Side-chain replacements in a minibinder against a Peronosporaceae SCP domain-containing protein

The starting design is an 85-residue minibinder that lays its third strand alongside a strand of the target, an SCP domain-containing protein from Peronosporaceae. All structures and binding outcomes described here come from computation, not measurement.

Target sequence: MTVTQSAVALLLVLAATSNGASEAANLRQVQRNLGDATYTQSDDYFSAMLDAVNKERGANGLSALCMNKKLQAAAQRHSDDQAKHNFMAHDGSDGSTMSQRVTDASYKWNAVAENVAAGQVDVDAVMKSWMNSPGHRANILGADYTMFGTAYAYNADSTYTHYWTQDFGAGSTEECDSSDSTQQNAAVQN

Starting design: MYYEIYEEGGLLYVILAYTLKDDDDDDEELIKEVERELSKAMYELIKNDKELAKDAIMSSQVIREGDNIIIIMVAVLDLSLFKRR

Co-folded model of the target and the binder:
Amino acid sequence: MTVTQSAVALLLVLAATSNGASEAANLRQVQRNLGDATYTQSDDYFSAMLDAVNKERGANGLSALCMNKKLQAAAQRHSDDQAKHNFMAHDGSDGSTMSQRVTDASYKWNAVAENVAAGQVDVDAVMKSWMNSPGHRANILGADYTMFGTAYAYNADSTYTHYWTQDFGAGSTEECDSSDSTQQNAAVQN
Amino acid sequence: MYYEIYEEGGLLYVILAYTLKDDDDDDEELIKEVERELSKAMYELIKNDKELAKDAIMSSQVIREGDNIIIIMVAVLDLSLFKRR
């Protein structure tokens, strides 16, 4: 009965392995059967995250956010930075602050916010964590924001493995992404 | 600087906030300085628990409100697995 518990002693926990057969796949590089499938099903993080945010906003009487590629670039820079350098913080490994990364992406903002998360394995898990936290929920439900960018990065060799970023913005000269082969224009409704 | 730290249900909560007064024209540099100070304070408060956390969430926001600029930073660390290992 050591399969579920003892395999995790190497990795700190209940990285449950099924009964006897999956040990090498779960803890090593050769996770073809389960890890890859879970990963593939989560490939559309951007749409799922926007939909989840806008569902919560609609439930609270707020206007939907639209995607903005500059905010998305700032978010991706930060998720990549955290995953690559194995840390979690709002400041980047290069000393950049959250507001500076948004400005570096050429987004001209009047208000900006960021949520980061590390460890959660999918959008549902991270949204649950954020919505159950007063400060993080406040960013998601911020009435001043009109635009959104989000990102995800993965590093199996890092402490948390999964690194999520949401950047929220308001900027009078900035625009929603439009007609970019996505269905975001169908998701924007009051 | 406002701060609040508490632990509940295996989670560690750290909340920092700072309000800038509207006393100059170069708000971007002041905002960056406050963000860096809050990030430093957050790091010092959570650094020992962060390596033990199963997962974590953090938020930051910069809000202009009247004559004030409010900067808030929050961390929640899930320590439920080991608590202090």

Binder Ala56, Met58, Ser60 and Val62 form backbone hydrogen bonds with target Ala118, Val116, Glu114 and Val112, respectively. Binder Ile57, Ser59 and Gln61 lie toward the target helices bearing Trp130, His136 and Asn139. The binder's first helix adds polar contacts around target Asp91 and Ser99. Each step modifies the incumbent, the best design so far, and is judged against it.

Step 1. S59Q lengthens a binder strand residue that rests against target Asn115 and His136, with its backbone bonded to His90 and His136. The replacement is predicted to be neutral, and the incumbent stays. Glutamine keeps those backbone bonds and reaches target Gly135 and Asn139 but leaves Asn115, so gains and losses may cancel.

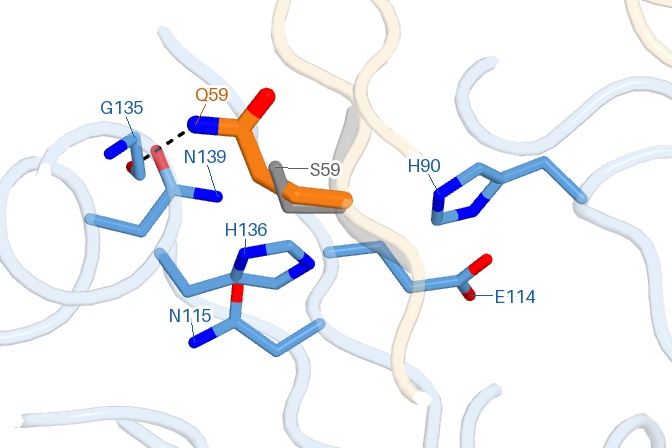
S59Q near target His90, Asn115 and His136, with the old side chain gray, the new one orange and target residues blue. In every panel, a dashed line is a polar contact in that particular model; the text counts only contacts that most of the models share.

Step 2. K32F+E35D+K50M+S60R alters binder residues that touch, in order, target Gln100, the Thr97 to Ser99 segment, Met88 and Tyr160, and His90 and Glu114. The combination is predicted to weaken binding and is discarded. No reliable pose emerges. The shorter aspartate might fail to reach glutamate's hydrogen-bond partners, but no single replacement can be blamed.

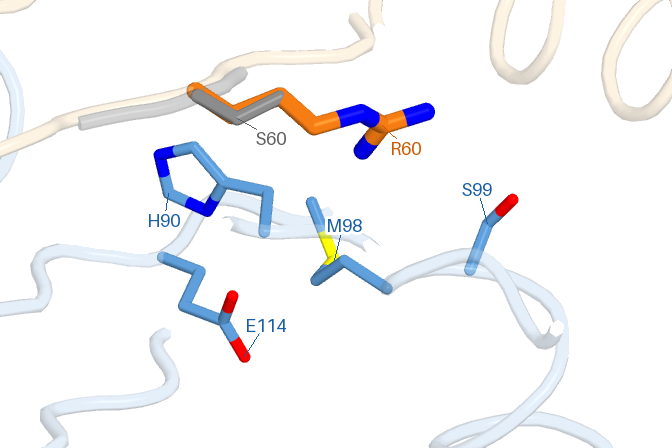
S60R beside target His90, Met98 and Glu114.

Step 3. S59N puts a short amide in place of the binder serine next to target Asn115 and His136. This is predicted to be deleterious, so serine remains. The variant's placement is uncertain. Since the longer glutamine is tolerated, size alone cannot be the cause; asparagine may hold its amide awkwardly close to the paired strands.

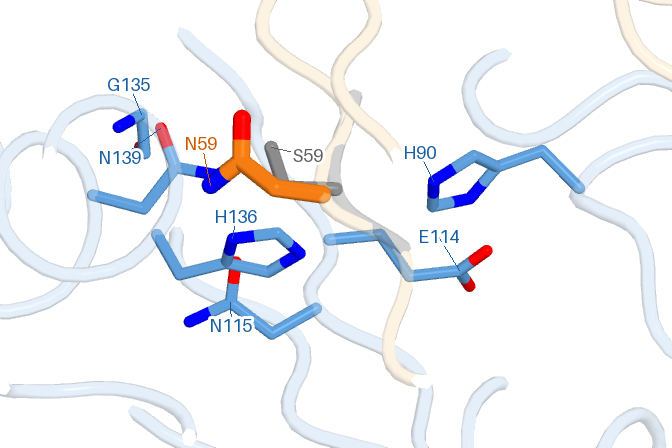
S59N overlaid on the earlier pose, near target Asn115 and His136.

Step 4. E35S+S59A+S60I+Q61R changes the binder glutamate bonded to target Thr97 and Ser99, along with three strand residues that meet target His90, His136 and Asn139. Binding is predicted to weaken greatly, and the set is dropped. With no dependable pose, the four effects cannot be separated, although serine is probably too short to reproduce glutamate's bonds.

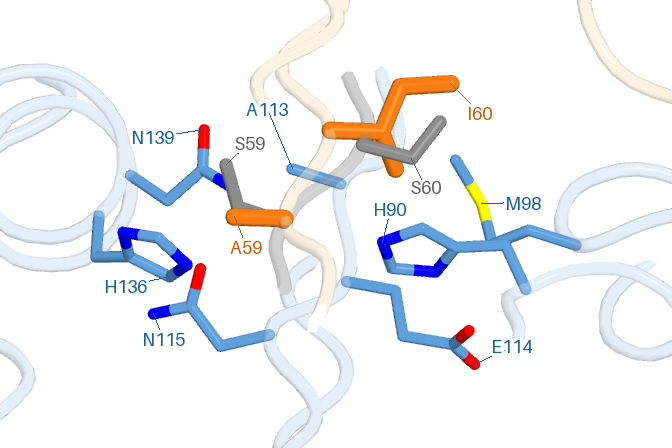
S60I and S59A overlaid on the earlier pose, near target His90, Glu114 and His136.

Step 5. Q61E places a negative charge on a binder residue that lies against target Ala113 and hydrogen-bonds to Asn139. The prediction is that this is very harmful, and it is not kept. The complex cannot be modelled with confidence. Glutamate is nearly glutamine's shape, which points to its charge or its inability to donate a hydrogen bond.

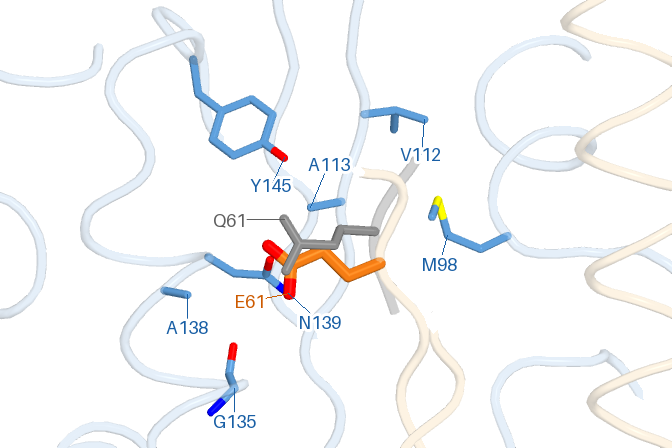
Q61E overlaid on the earlier pose, near target Ala113 and Asn139.

Step 6. A56V+I57D+M58L+Q61L reworks the binder strand. Ala56 and Met58 both touch target Met88, Ile57 sits against target Ala117, Ser129, Trp130 and His136, and Gln61 meets target Asn139. The set is predicted to be harmful, leaving the incumbent in place. No trustworthy pose results. Burying aspartate in isoleucine's largely nonpolar site is a plausible cost, though it is not tested alone.

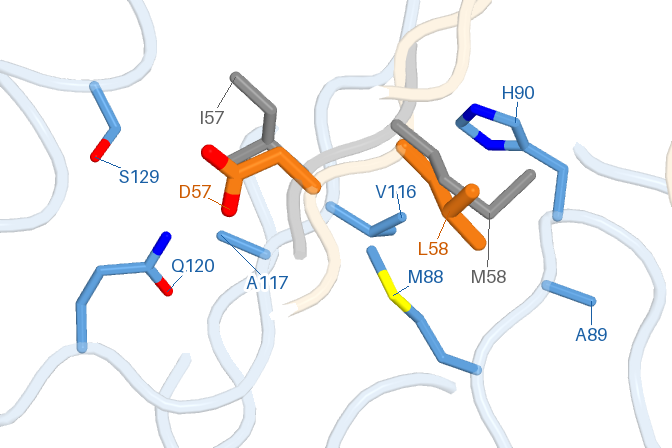
M58L and I57D overlaid on the earlier pose, near target Met88, His90 and Ala117.

Step 7. Q61R gives a long, positively charged side chain to the binder position touching target Ala113 and Asn139. It is predicted to strengthen binding greatly, and the variant becomes the incumbent. Arginine keeps the Ala113 contact but shows no bond to Asn139, so the contacts do not explain the gain. Taken with step 5, the result suggests that this site prefers positive to negative charge.

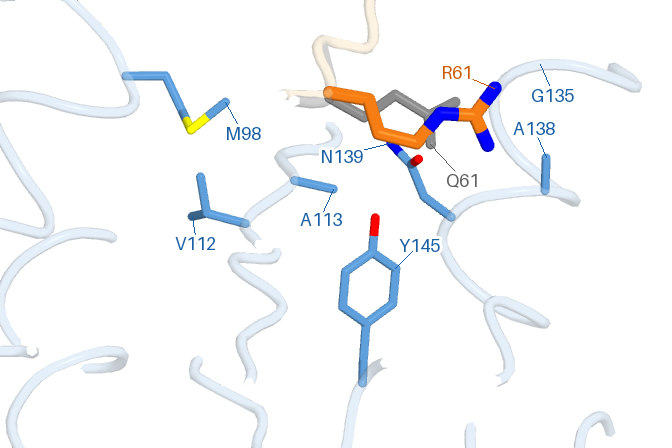
Q61R among target Ala113, Gly135 and Asn139.

Step 8. D22S removes a charge from a binder loop that has no lasting contact with the target. The replacement is predicted to be deleterious, and aspartate is retained. Serine makes no steady contact either, while binder Ser59 gains one with target Asn115. Neither observation accounts for the loss.

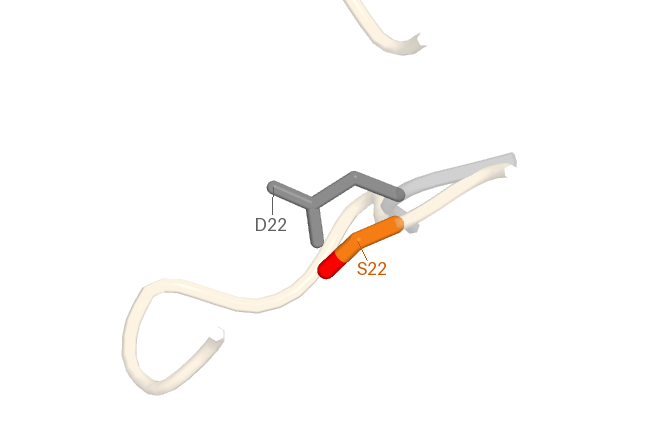
D22S, with no target residue near enough to be drawn.

Step 9. E35A+S39A+A53S+V76I removes the binder side chains bonded to target Thr97, Ser99 and Asp91, and alters two that only graze target Tyr160, Ser133 and His136. A large weakening of binding is predicted, and the incumbent stands. The pose is unresolved. Alanine cannot form side-chain hydrogen bonds, so loss of the helix's polar anchors is a likely but unproven cause.

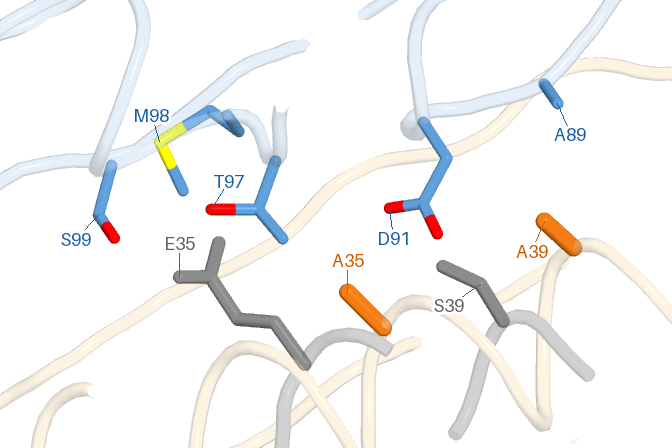
E35A and S39A overlaid on the earlier pose, near target Asp91, Thr97 and Ser99.

Step 10. S60I introduces a branched hydrophobic residue where binder serine touches target His90 and pairs with the Glu114 backbone. This is predicted to be beneficial and is carried forward. Isoleucine preserves the pairing, packs against target His90, Met98 and Glu114, and gains a backbone bond to Asn139, although binder Glu35 loses its packing on target Ser99. It probably fills space that serine leaves empty. Because S60I and Q61R both help here, the loss in step 4 likely involves E35S or S59A.

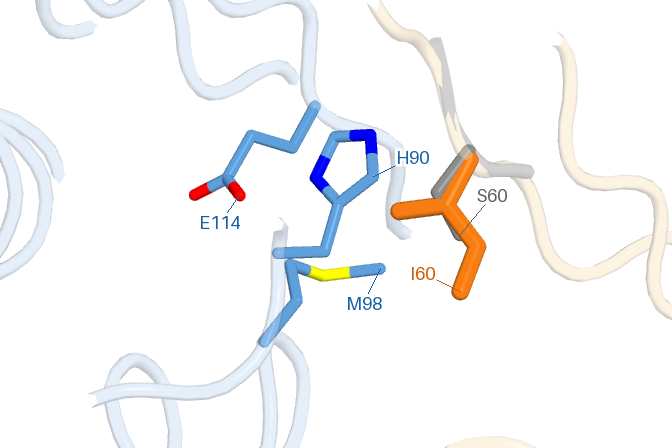
S60I near target His90, Met98 and Glu114, with the old binder overlaid on the new pose.

Step 11. D55Y puts an aromatic ring at the start of the binder strand, where aspartate lies against target Gly119 and Gln120. It is predicted to be strongly deleterious and is rejected. Tyrosine finds no steady partner and the pose shifts. Despite some new contacts elsewhere, binder Ala56 loses its backbone pairing with target Ala118, and both it and Lys50 lose target Met88. The ring may be too bulky for this end of the strand.

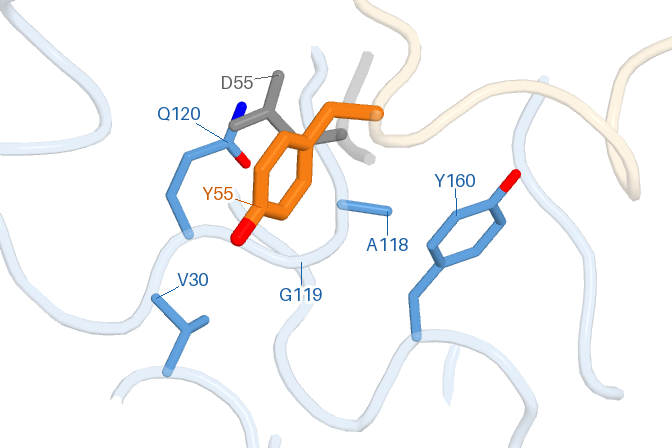
D55Y near target Ala118, Gly119 and Gln120.

Step 12. S59K brings a long, positive side chain to the binder serine that rests on target His136. Binding is predicted to weaken sharply, so serine stays. No convincing pose is found. Given that uncharged glutamine is tolerated, lysine's charge may be unwelcome near target His136 and Arg137.

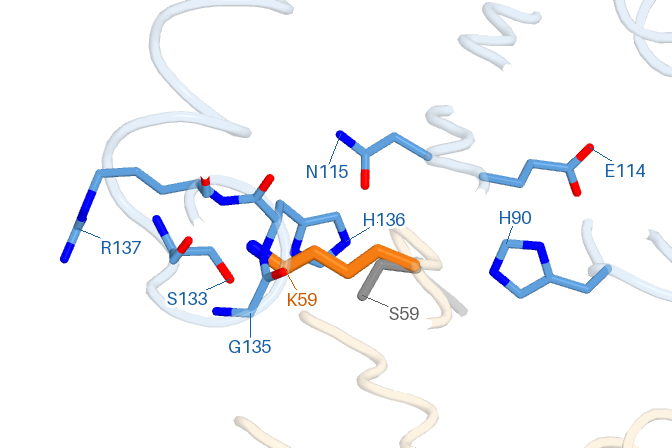
S59K overlaid on the earlier pose, near target His90, His136 and Arg137.

Step 13. K32V+R36K+K50Q+V74S changes three binder helix residues and one in the fourth strand. Lys32 bonds to target Gln100, Arg36 touches target Thr97, Lys50 bonds to target Met88 and Tyr160, and Val74 contacts target His136. Together the replacements are predicted to be helpful, and all enter the incumbent. Val32 retains packing without the hydrogen bond, Lys36 and Gln50 keep their predecessors' contacts, and Ser74 only brushes target Gly135 and His136. Binder Glu35 again packs on target Ser99. These small differences identify neither a clear cause nor a responsible replacement.

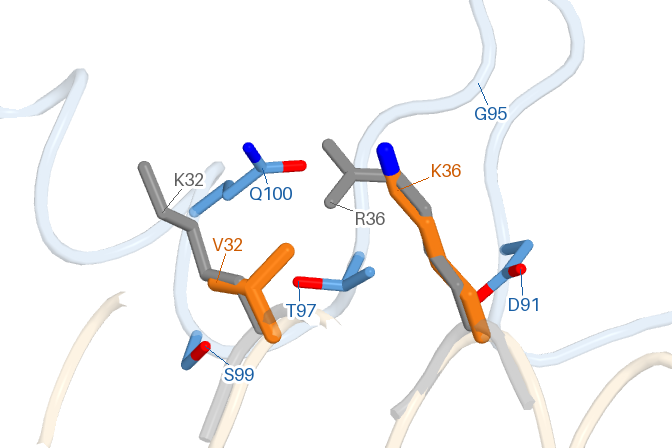
R36K and K32V near target Thr97, Ser99 and Gln100.

Step 14. E51F substitutes an aromatic ring for a binder helix glutamate that skims target Ala21, Ala24 and Arg28. The replacement is predicted to be harmless but brings no advantage and is not adopted. Phenylalanine merely grazes target Thr159, suggesting that the position is too peripheral to matter much.

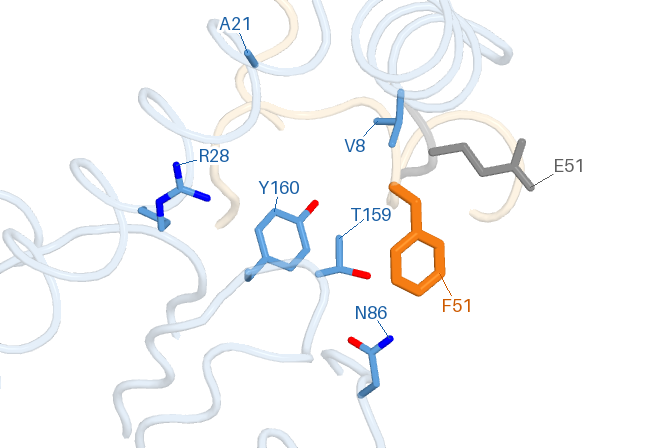
E51F near target Ala21, Arg28 and Thr159.

Step 15. F82W enlarges a binder loop residue lying on target Glu23 and Ala24. The predicted effect is neutral, and phenylalanine is kept. Tryptophan touches target Gly20 and Ala24 instead, apparently exchanging one shallow contact for another.

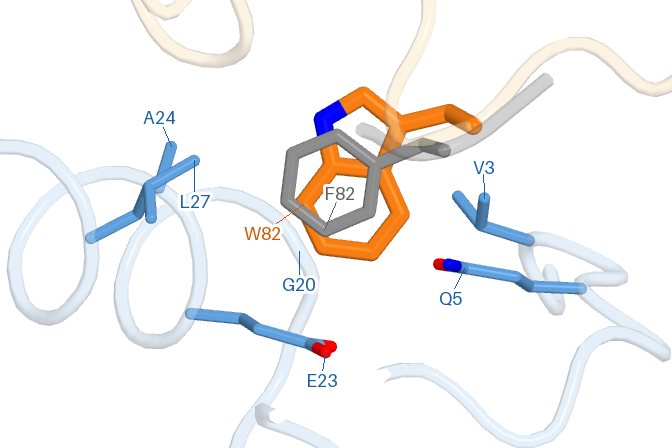
F82W near target Gly20, Glu23 and Ala24.

The best design is therefore the incumbent from step 13, carrying K32V+R36K+K50Q+S60I+Q61R+V74S. It is predicted to bind far better than the starting design, with a confidently modelled interface in which binder Arg61 also touches target Asn139 and bonds to the Gly135 backbone.

Final design: MYYEIYEEGGLLYVILAYTLKDDDDDDEELIVEVEKELSKAMYELIKNDQELAKDAIMSIRVIREGDNIIIIMSAVLDLSLFKRR

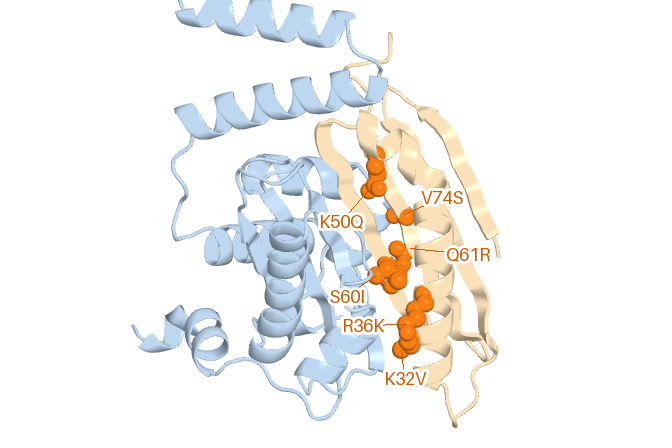
The final complex, with the target pale blue, the binder pale orange and side chains that differ from the start as orange spheres.

The predictions favor a binder strand, positions 56 to 62, paired with target Val112 to Ala118. The clearest preferences are arginine at binder position 61, near target Ala113, and isoleucine at 60, against target His90 and Met98. Binder position 59 accepts serine or glutamine. Hydrophobic Ile57 and Met58 and the hydrogen-bonding Glu35 and Ser39 also appear worth keeping, although they are changed only in combinations, while binder positions 51 and 82 show some latitude. The predictions disfavor glutamate at binder position 61, asparagine or lysine at 59, tyrosine at 55 and, for unexplained reasons, serine at 22.